Fitting a nanobody to ATP phosphoribosyltransferase

How does a binder grip a surface that offers few large side chains? This site on ATP phosphoribosyltransferase from Bacillota combines alanine-rich helices with loops rich in proline and alanine. Scattered charged and aromatic residues complicate matters, because burying a polar group without a partner costs energy.

The target sequence is MPTRPLTLALPKGRLLAEIVPLCAAAGLAAAGRLGDDRQLLLDDPESGVRLLLARPADVWTYVAYGGADLGITGKDVLVEAAEAAGGTGVPGAGIAAPPPPVVEMVDLGVGACRMSVAGPAAGAAAWPERRRRAGRIRVGTKYPFSARRYLAGGPAEIELIPLAGTVELAPLTGLADVIVDLVATGRTLAANGLVEYERLFDSTARLIANEASLRLRDRELAGLVAALERAAREHRAGYGQAGGSAGWPPAAGTAAPAVPGGASGGEGR

The starting nanobody is QLQLVESGGGLVQAGGSMRLSCAASRNIIAYLMGWHRQAPGKQRELVAKILATRPSYADSVKGRFTISRDNTKNTVYLQMNSLKVEDTAVYYCAAYSFLRETTYWGQGTQVTVSS

Co-folded model of the target and the binder:
Amino acid sequence: MPTRPLTLALPKGRLLAEIVPLCAAAGLAAAGRLGDDRQLLLDDPESGVRLLLARPADVWTYVAYGGADLGITGKDVLVEAAEAAGGTGVPGAGIAAPPPPVVEMVDLGVGACRMSVAGPAAGAAAWPERRRRAGRIRVGTKYPFSARRYLAGGPAEIELIPLAGTVELAPLTGLADVIVDLVATGRTLAANGLVEYERLFDSTARLIANEASLRLRDRELAGLVAALERAAREHRAGYGQAGGSAGWPPAAGTAAPAVPGGASGGEGR
Amino acid sequence: QLQLVESGGGLVQAGGSMRLSCAASRNIIAYLMGWHRQAPGKQRELVAKILATRPSYADSVKGRFTISRDNTKNTVYLQMNSLKVEDTAVYYCAAYSFLRETTYWGQGTQVTVSS
């Protein structure tokens, strides 16, 4: 038997608020307490699952390198990590073995945003032609591998200017012509005089697994993965347009109570 | 061992309002919570459900009924407004566990709407 608790890494920031209800519904009631009093790690007393809070990019790292068996993070993180792994052999960095594969298990369907090119409003109308003609386009981004994947290969030369954060400042200060970043509502862009030029791909929260854990801890993982998938499906489903009353989940392997006044209230007490 | 106890039912005139409560014996955050009803001679039907803070309603009650939950009190509510005679039924609180794939039911509370 494994000596460490099953571990789930959860992402800090905006995504967490949408994920906590799903985790709680899946039996991880303590997920809502992560981050309270600066707690980054706690054990859920009901399930025994260890919960770990990390930055979204680091969730991938914890799962890939075996610090967590499962993780939840954005598809944007997964795309960037996959493109970075394909970039082995970077001069001056040495050649390292790629990390173990991370398996994408479930699209949880929450935390929707999009990876987009954005820039000053004045440049929006010219952007399609600028992409198609020779020249140089300076791109500020914290997603250099995704930006290269989706923008390079055309006639324009794409110069990537990597940034750790606050990428909206790059066009305002003249560091870059455009940015590549996540957009949800567009409010941050608008507050800084920027608009969305082009959508590159969509992102939602994804449940990911360490590949070795899937082989070695499959029975332990199966129940939790299935519960998260069911909770996410329920969250996306409205009350049925087709049926009205068909929106309550059936019990697994048990018939619904038949007697109105004797309806079971839980355990057979 | 989750137990659910409904309260707040009774007699009310058509057009009136009533609020049902469902007290749970333990934390309800990990459950899909709902209200079902069964009128005499009819099958039990879902009235409203809530996952976290996201409610859903049967078409017959939309705009008239509101489900809510207070996790600090382990309680779910059904606010019923503009009641009609056809709302007369026994109302049951339900909690569904996604992990166990099991529904826990309360004993029910009678709501009678008189014309």

All structures and effects on binding described here come from computation, not experiment. Numbering runs sequentially along each chain, without an antibody scheme.

In the starting model, binder L32, H36, L46, K49, A94, Y96 and T103 surround target W248, while binder F98 lies against the helices. Salt bridges join binder K49 to target E234 and binder E101 to target R230. Each mutant is made from, and compared with, the best design so far, called the reference.

Will R54S/F98Y let the binder engage the target more strongly?

Prediction: No, less strongly. In the reference, R54 in CDR2 hydrogen-bonds to the backbone of target H235, and binder F98 in CDR3 rests against target A25, R230, A231 and E234. Serine may be too short, and tyrosine may bury a hydroxyl, but the mutant has no reliable pose in which to check.

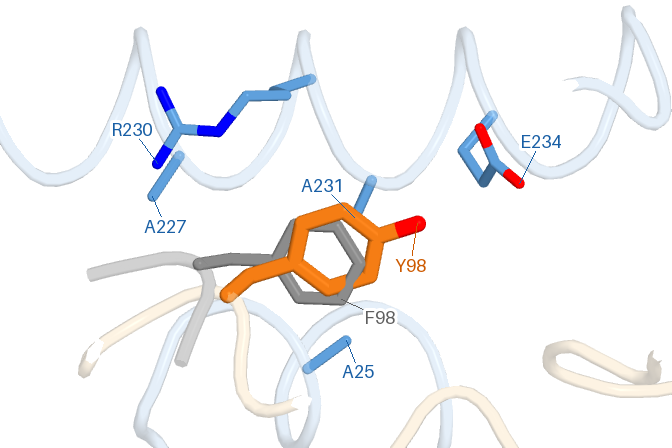
Binder edit F98Y is shown with the old side chain gray, the new one orange, and target A25, A227, R230, A231 and E234 blue. Dashes in these pictures mark polar contacts in a single prediction; the text follows the consensus of the predictions, so the two can differ.

Does A52S/F98K weaken the interaction between the binder and the target?

Prediction: Yes, it weakens the interaction. Binder A52 in CDR2 originally touches target P21, so both edits put polar groups where nonpolar ones make contact. Lysine's charge plausibly suits the target's alanines poorly, although the mutant cannot be placed with confidence.

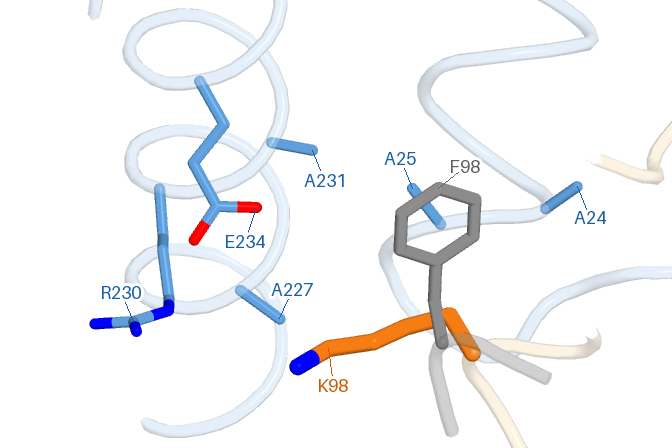
Binder edit F98K is shown among target A25, A227, R230, A231 and E234.

Does S56M/A94Q/L99W confer improved recognition of the target?

Prediction: No, recognition worsens greatly. Binder S56 in CDR2 only grazes target G238, while binder A94 and L99 in CDR3 meet target W248 and A227, respectively. All three side chains grow, which suggests crowding, but no dependable structure shows where.

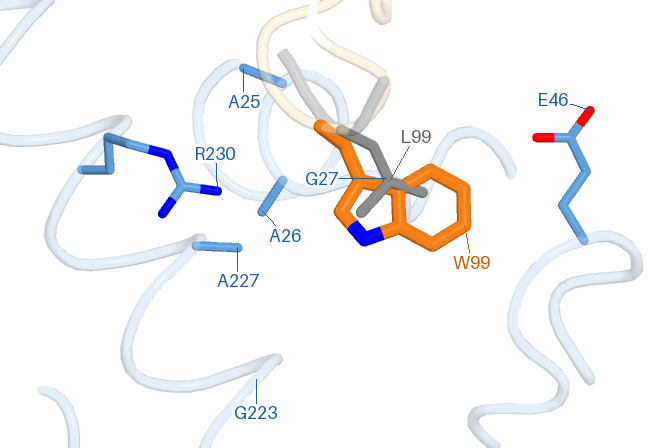
Binder edit L99W is shown near target A26, G223, A227 and R230.

Is A30S/A58L positive, negative or null for affinity?

Prediction: Positive, most likely. Binder A30 in CDR1 only brushes target A24, A25 and G27, whereas serine hydrogen-bonds to the A24 backbone. A small hydroxyl can thus find a partner where the target's side chains offer none. Binder position 58 in CDR2 goes from no steady contact to skimming target A242 and G244, and binder F98 gains contact with target A227. The hydrogen bond is a plausible cause, though not isolated. This mutant becomes the reference.

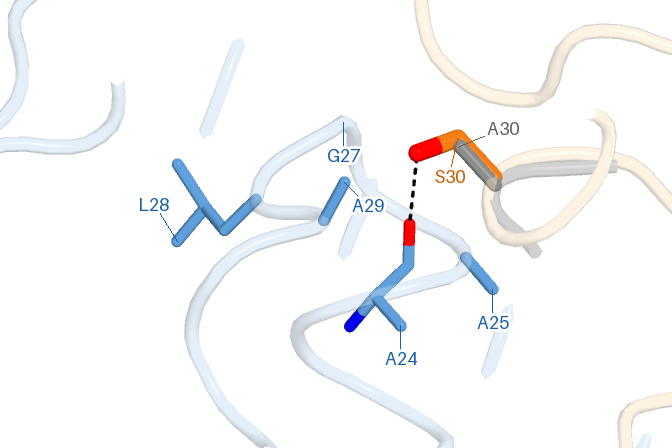
Binder edit A30S is shown beside target A24, A25 and G27.

Will S30A/R54S/T103N let the binder engage the target more strongly?

Prediction: No, less strongly. The pose shifts, and binder A30 leans on target G27 in place of bonding to target A24. Binder S54 loses target H235. In CDR3, N103 keeps threonine's hydrogen bond to target W248 but not its packing. New contacts elsewhere apparently fail to offset these losses.

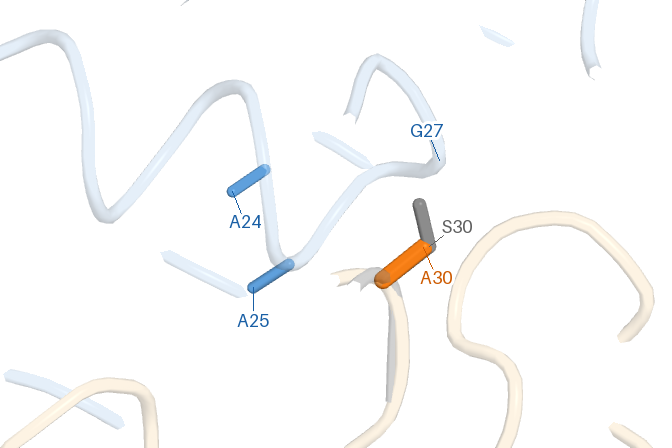
Binder edit S30A is shown near target A24, A25 and G27, with the old binder laid onto the new pose.

Does L51F/F98H weaken the interaction?

Prediction: Yes, the interaction loosens. Binder L51 in CDR2 touches target E234 and H235; phenylalanine keeps H235 and trades E234 for target P21, L22 and A25. Binder H98 retains most of the old ring's contacts but loses target A227. The binder also shifts, giving up its S30 hydrogen bond. Either bulk at 51 or polarity at 98 could be responsible.

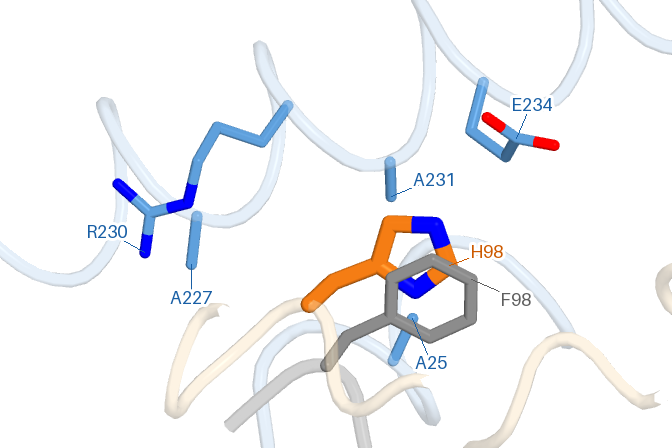
Binder edit F98H is shown with target A25, A227, R230, A231 and E234.

Does Y96W/E101D confer improved recognition of the target?

Prediction: No, recognition worsens. In CDR3, Y96 lies against target W248 and P249, and tryptophan adds target R230 and P250. Binder D101 keeps the salt bridge to R230 but loses packing there, along with its packing and backbone bond to target A252. As the pose moves, binder F98 loses its backbone bond to R230. The larger ring's extra contacts seem insufficient compensation.

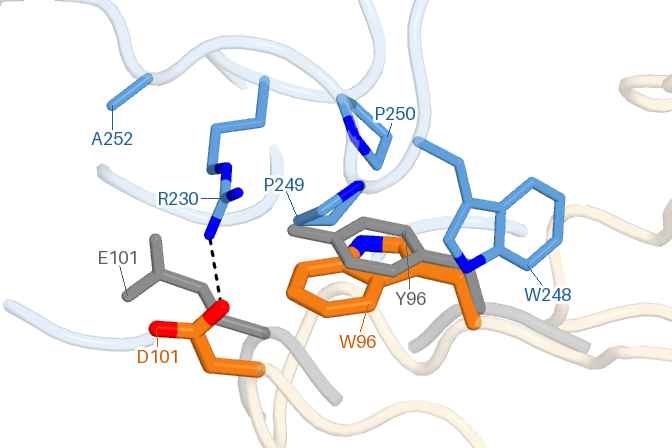
Binder edits Y96W/E101D are shown with target R230, W248, P249, P250 and A252.

Does R54K/L99M/E101Q rate as positive, negative or null for affinity?

Prediction: Positive, most likely. In a shifted pose, binder M99 keeps leucine's contacts with target G223 and A227 and adds target A26, perhaps because a flexible chain suits these small residues. Binder Q101 gives up the salt bridge but still lies against target R230 and A252 and keeps the backbone bond to A252. Binder K54 bonds to the backbone of target H235 without arginine's packing. All three edits enter the reference, their separate contributions unknown.

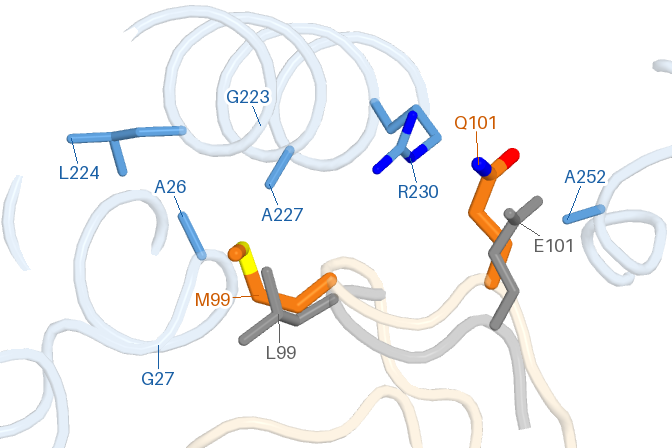
Binder edits L99M/E101Q are shown with target A26, G223, A227, R230 and A252.

Will L51G/F98M let the binder engage the target more strongly?

Prediction: No, far less strongly. Glycine removes the binder side chain that meets target E234 and H235, and methionine replaces the flat ring spanning target A25, R230, A231 and E234. No trustworthy pose emerges, so lost packing against the helices remains an inference.

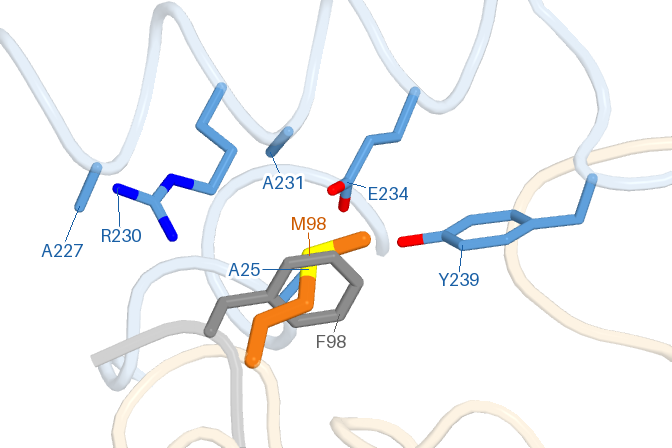
Binder edit F98M is shown among target A25, R230, A231, E234 and Y239.

Does L58A/F98Y weaken the interaction?

Prediction: Yes, severely. Binder L58 touches target Y239 in the current reference, a contact alanine probably cannot reach. Tyrosine again brings a hydroxyl toward the target's helices. Both mutants carrying F98Y lack a reliable pose, which casts suspicion on that edit without isolating it.

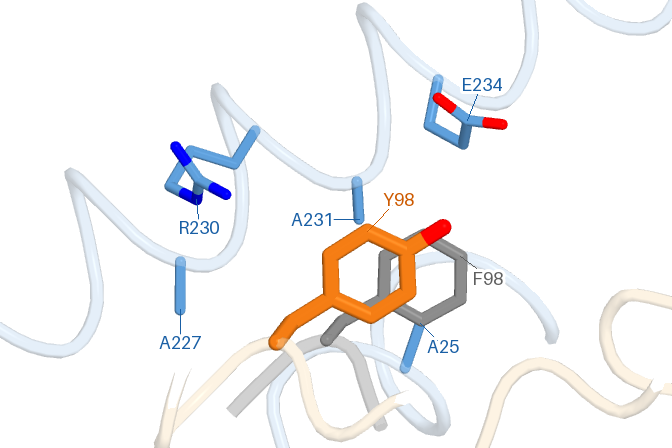
Binder edit F98Y is shown against target A25, A227, R230, A231 and E234.

Does T53D/S97T confer improved recognition of the target?

Prediction: Yes, recognition improves. Neither binder position, 53 in CDR2 or 97 in CDR3, touches the target steadily before or after. The pose shifts, with binder Y96 gaining a hydrogen bond to the backbone of target P250 and binder M99 losing target A26. Direct contacts do not explain the gain, which may reflect loop shape. This mutant becomes the reference.

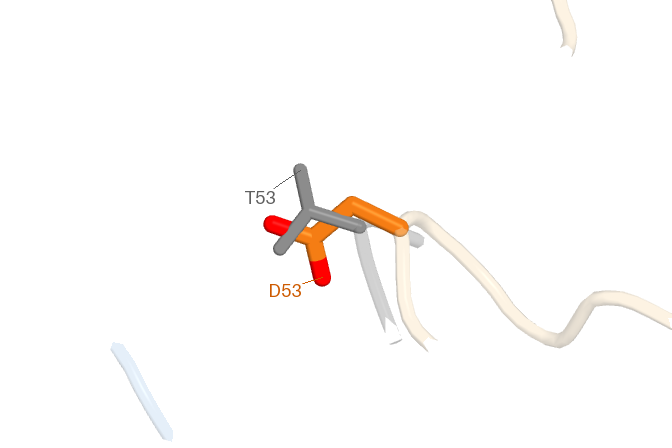
Binder edit T53D is shown with no target residue close enough to draw.

Is K49G/Y104F positive, negative or null for affinity?

Prediction: Strongly negative, most likely. Binder K49 in CDR2 pairs its charge with target E234, bonds to the backbone of target G247 and lies against target W248. Binder Y104 in CDR3 has no steady contact. Losing the lysine is the likelier cause, although the edits come together and the mutant's placement is uncertain.

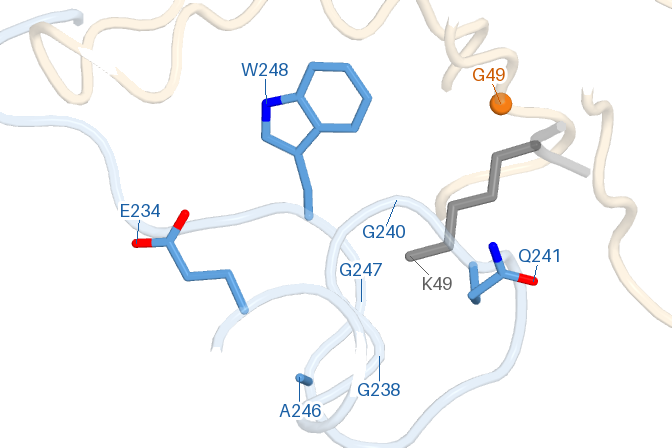
Binder edit K49G is shown near target E234, G247 and W248.

Will A52F/Y96F let the binder engage the target more strongly?

Prediction: No, much less strongly. Binder A52 already touches target P21, so a ring there may clash. Binder Y96 loses its hydroxyl, the probable donor to the backbone of target P250. Without a dependable pose, either explanation stays open.

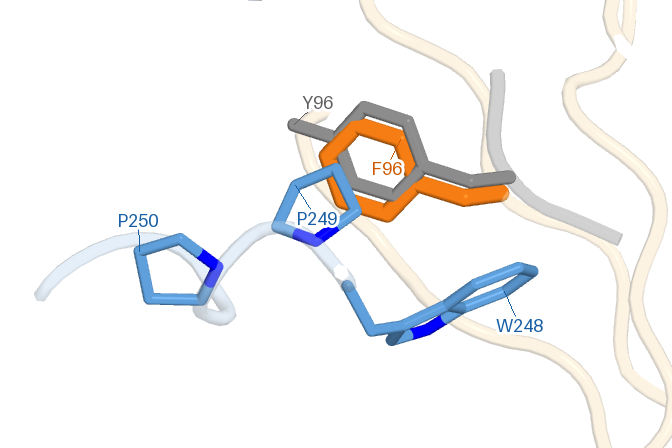
Binder edit Y96F is shown beside target W248, P249 and P250.

Does Q101E/T102I weaken the interaction?

Prediction: Yes, greatly. Binder Q101 contacts target R230 and A252, while its CDR3 neighbour T102 has no steady partner. Glutamate could restore the salt bridge, yet no convincing complex forms. Since earlier references accommodate E101, isoleucine may be disturbing the loop, but the contacts do not settle this.

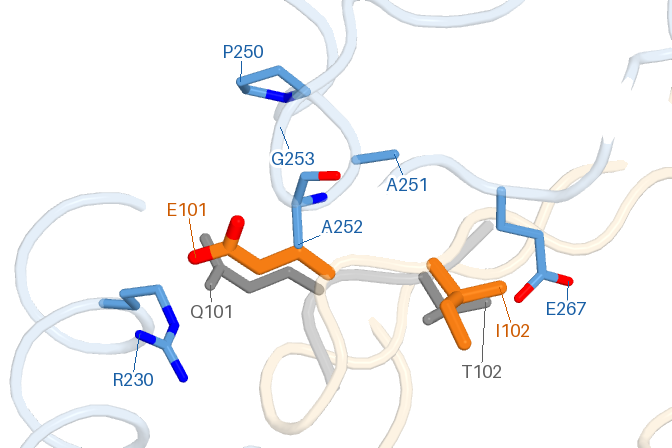
Binder edits Q101E/T102I are shown near target R230, P250 and A252, with the mutant laid onto the reference pose.

Does D53T/M99L/Q101P confer improved recognition of the target?

Prediction: No, recognition worsens sharply. Binder position 53 still makes no steady contact, and binder L99 keeps target A227 while exchanging target G223 for L224. In the shifted pose, binder P101 meets target P249 in place of R230 and A252. Proline has no backbone NH and restricts the loop, which may explain the lost backbone bond to A252.

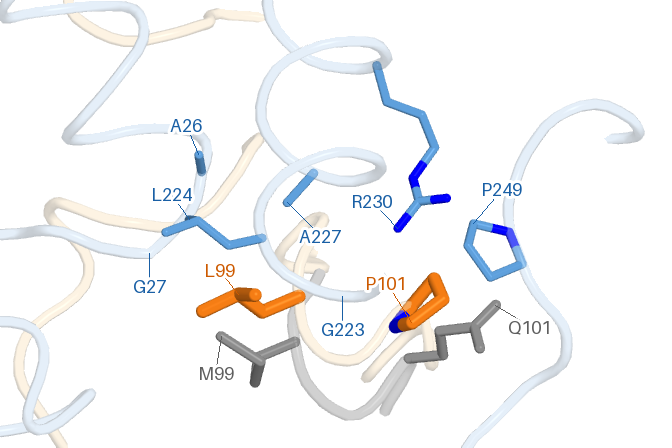
Binder edits M99L/Q101P are shown with target G223, L224, A227, R230 and P249.

The best design overall is the reference established by T53D/S97T, which carries A30S/T53D/R54K/A58L/S97T/L99M/E101Q. It is predicted to bind far better than the start, with moderate confidence in its modelled interface.

Its sequence is QLQLVESGGGLVQAGGSMRLSCAASRNIISYLMGWHRQAPGKQRELVAKILADKPSYLDSVKGRFTISRDNTKNTVYLQMNSLKVEDTAVYYCAAYTFMRQTTYWGQGTQVTVSS

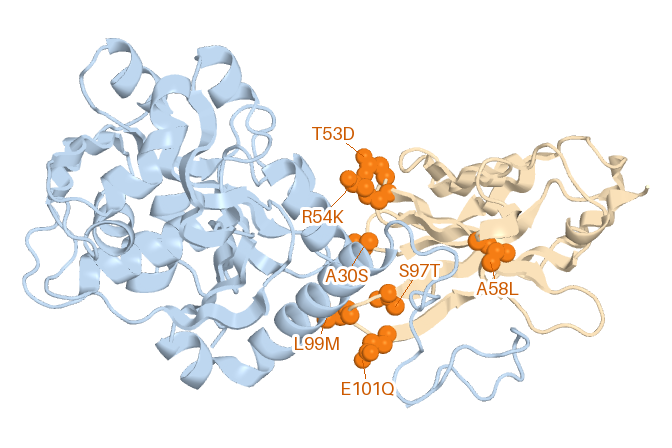
The final complex is shown with the target pale blue, the binder pale orange and the side chains that differ from the start as orange spheres.

The predictions favor a binder that encloses target W248 while covering the neighbouring helices. Around that tryptophan, they favor keeping binder L32, H36, L46, a small A94 and T103. Binder K49 supplies a long, positive side chain for target E234, and binder Y96 supplies a ring and a hydrogen bond for the target's proline-rich loop.

Against the helices, the favored binder has phenylalanine at 98, leucine at 51, alanine at 52, a small hydrogen-bond donor at 30 and a flexible nonpolar chain at 99. At binder 101, every reference keeps the backbone bond to target A252, whereas the negative charge appears dispensable. Binder D53, K54, L58 and T97 accompany predicted gains, though their individual roles are unclear.

With the caution that no edit is tested alone, the predictions argue against replacing binder F98, stripping the side chain from 49 or 51, adding bulk at 52 or 94, or placing proline at 101.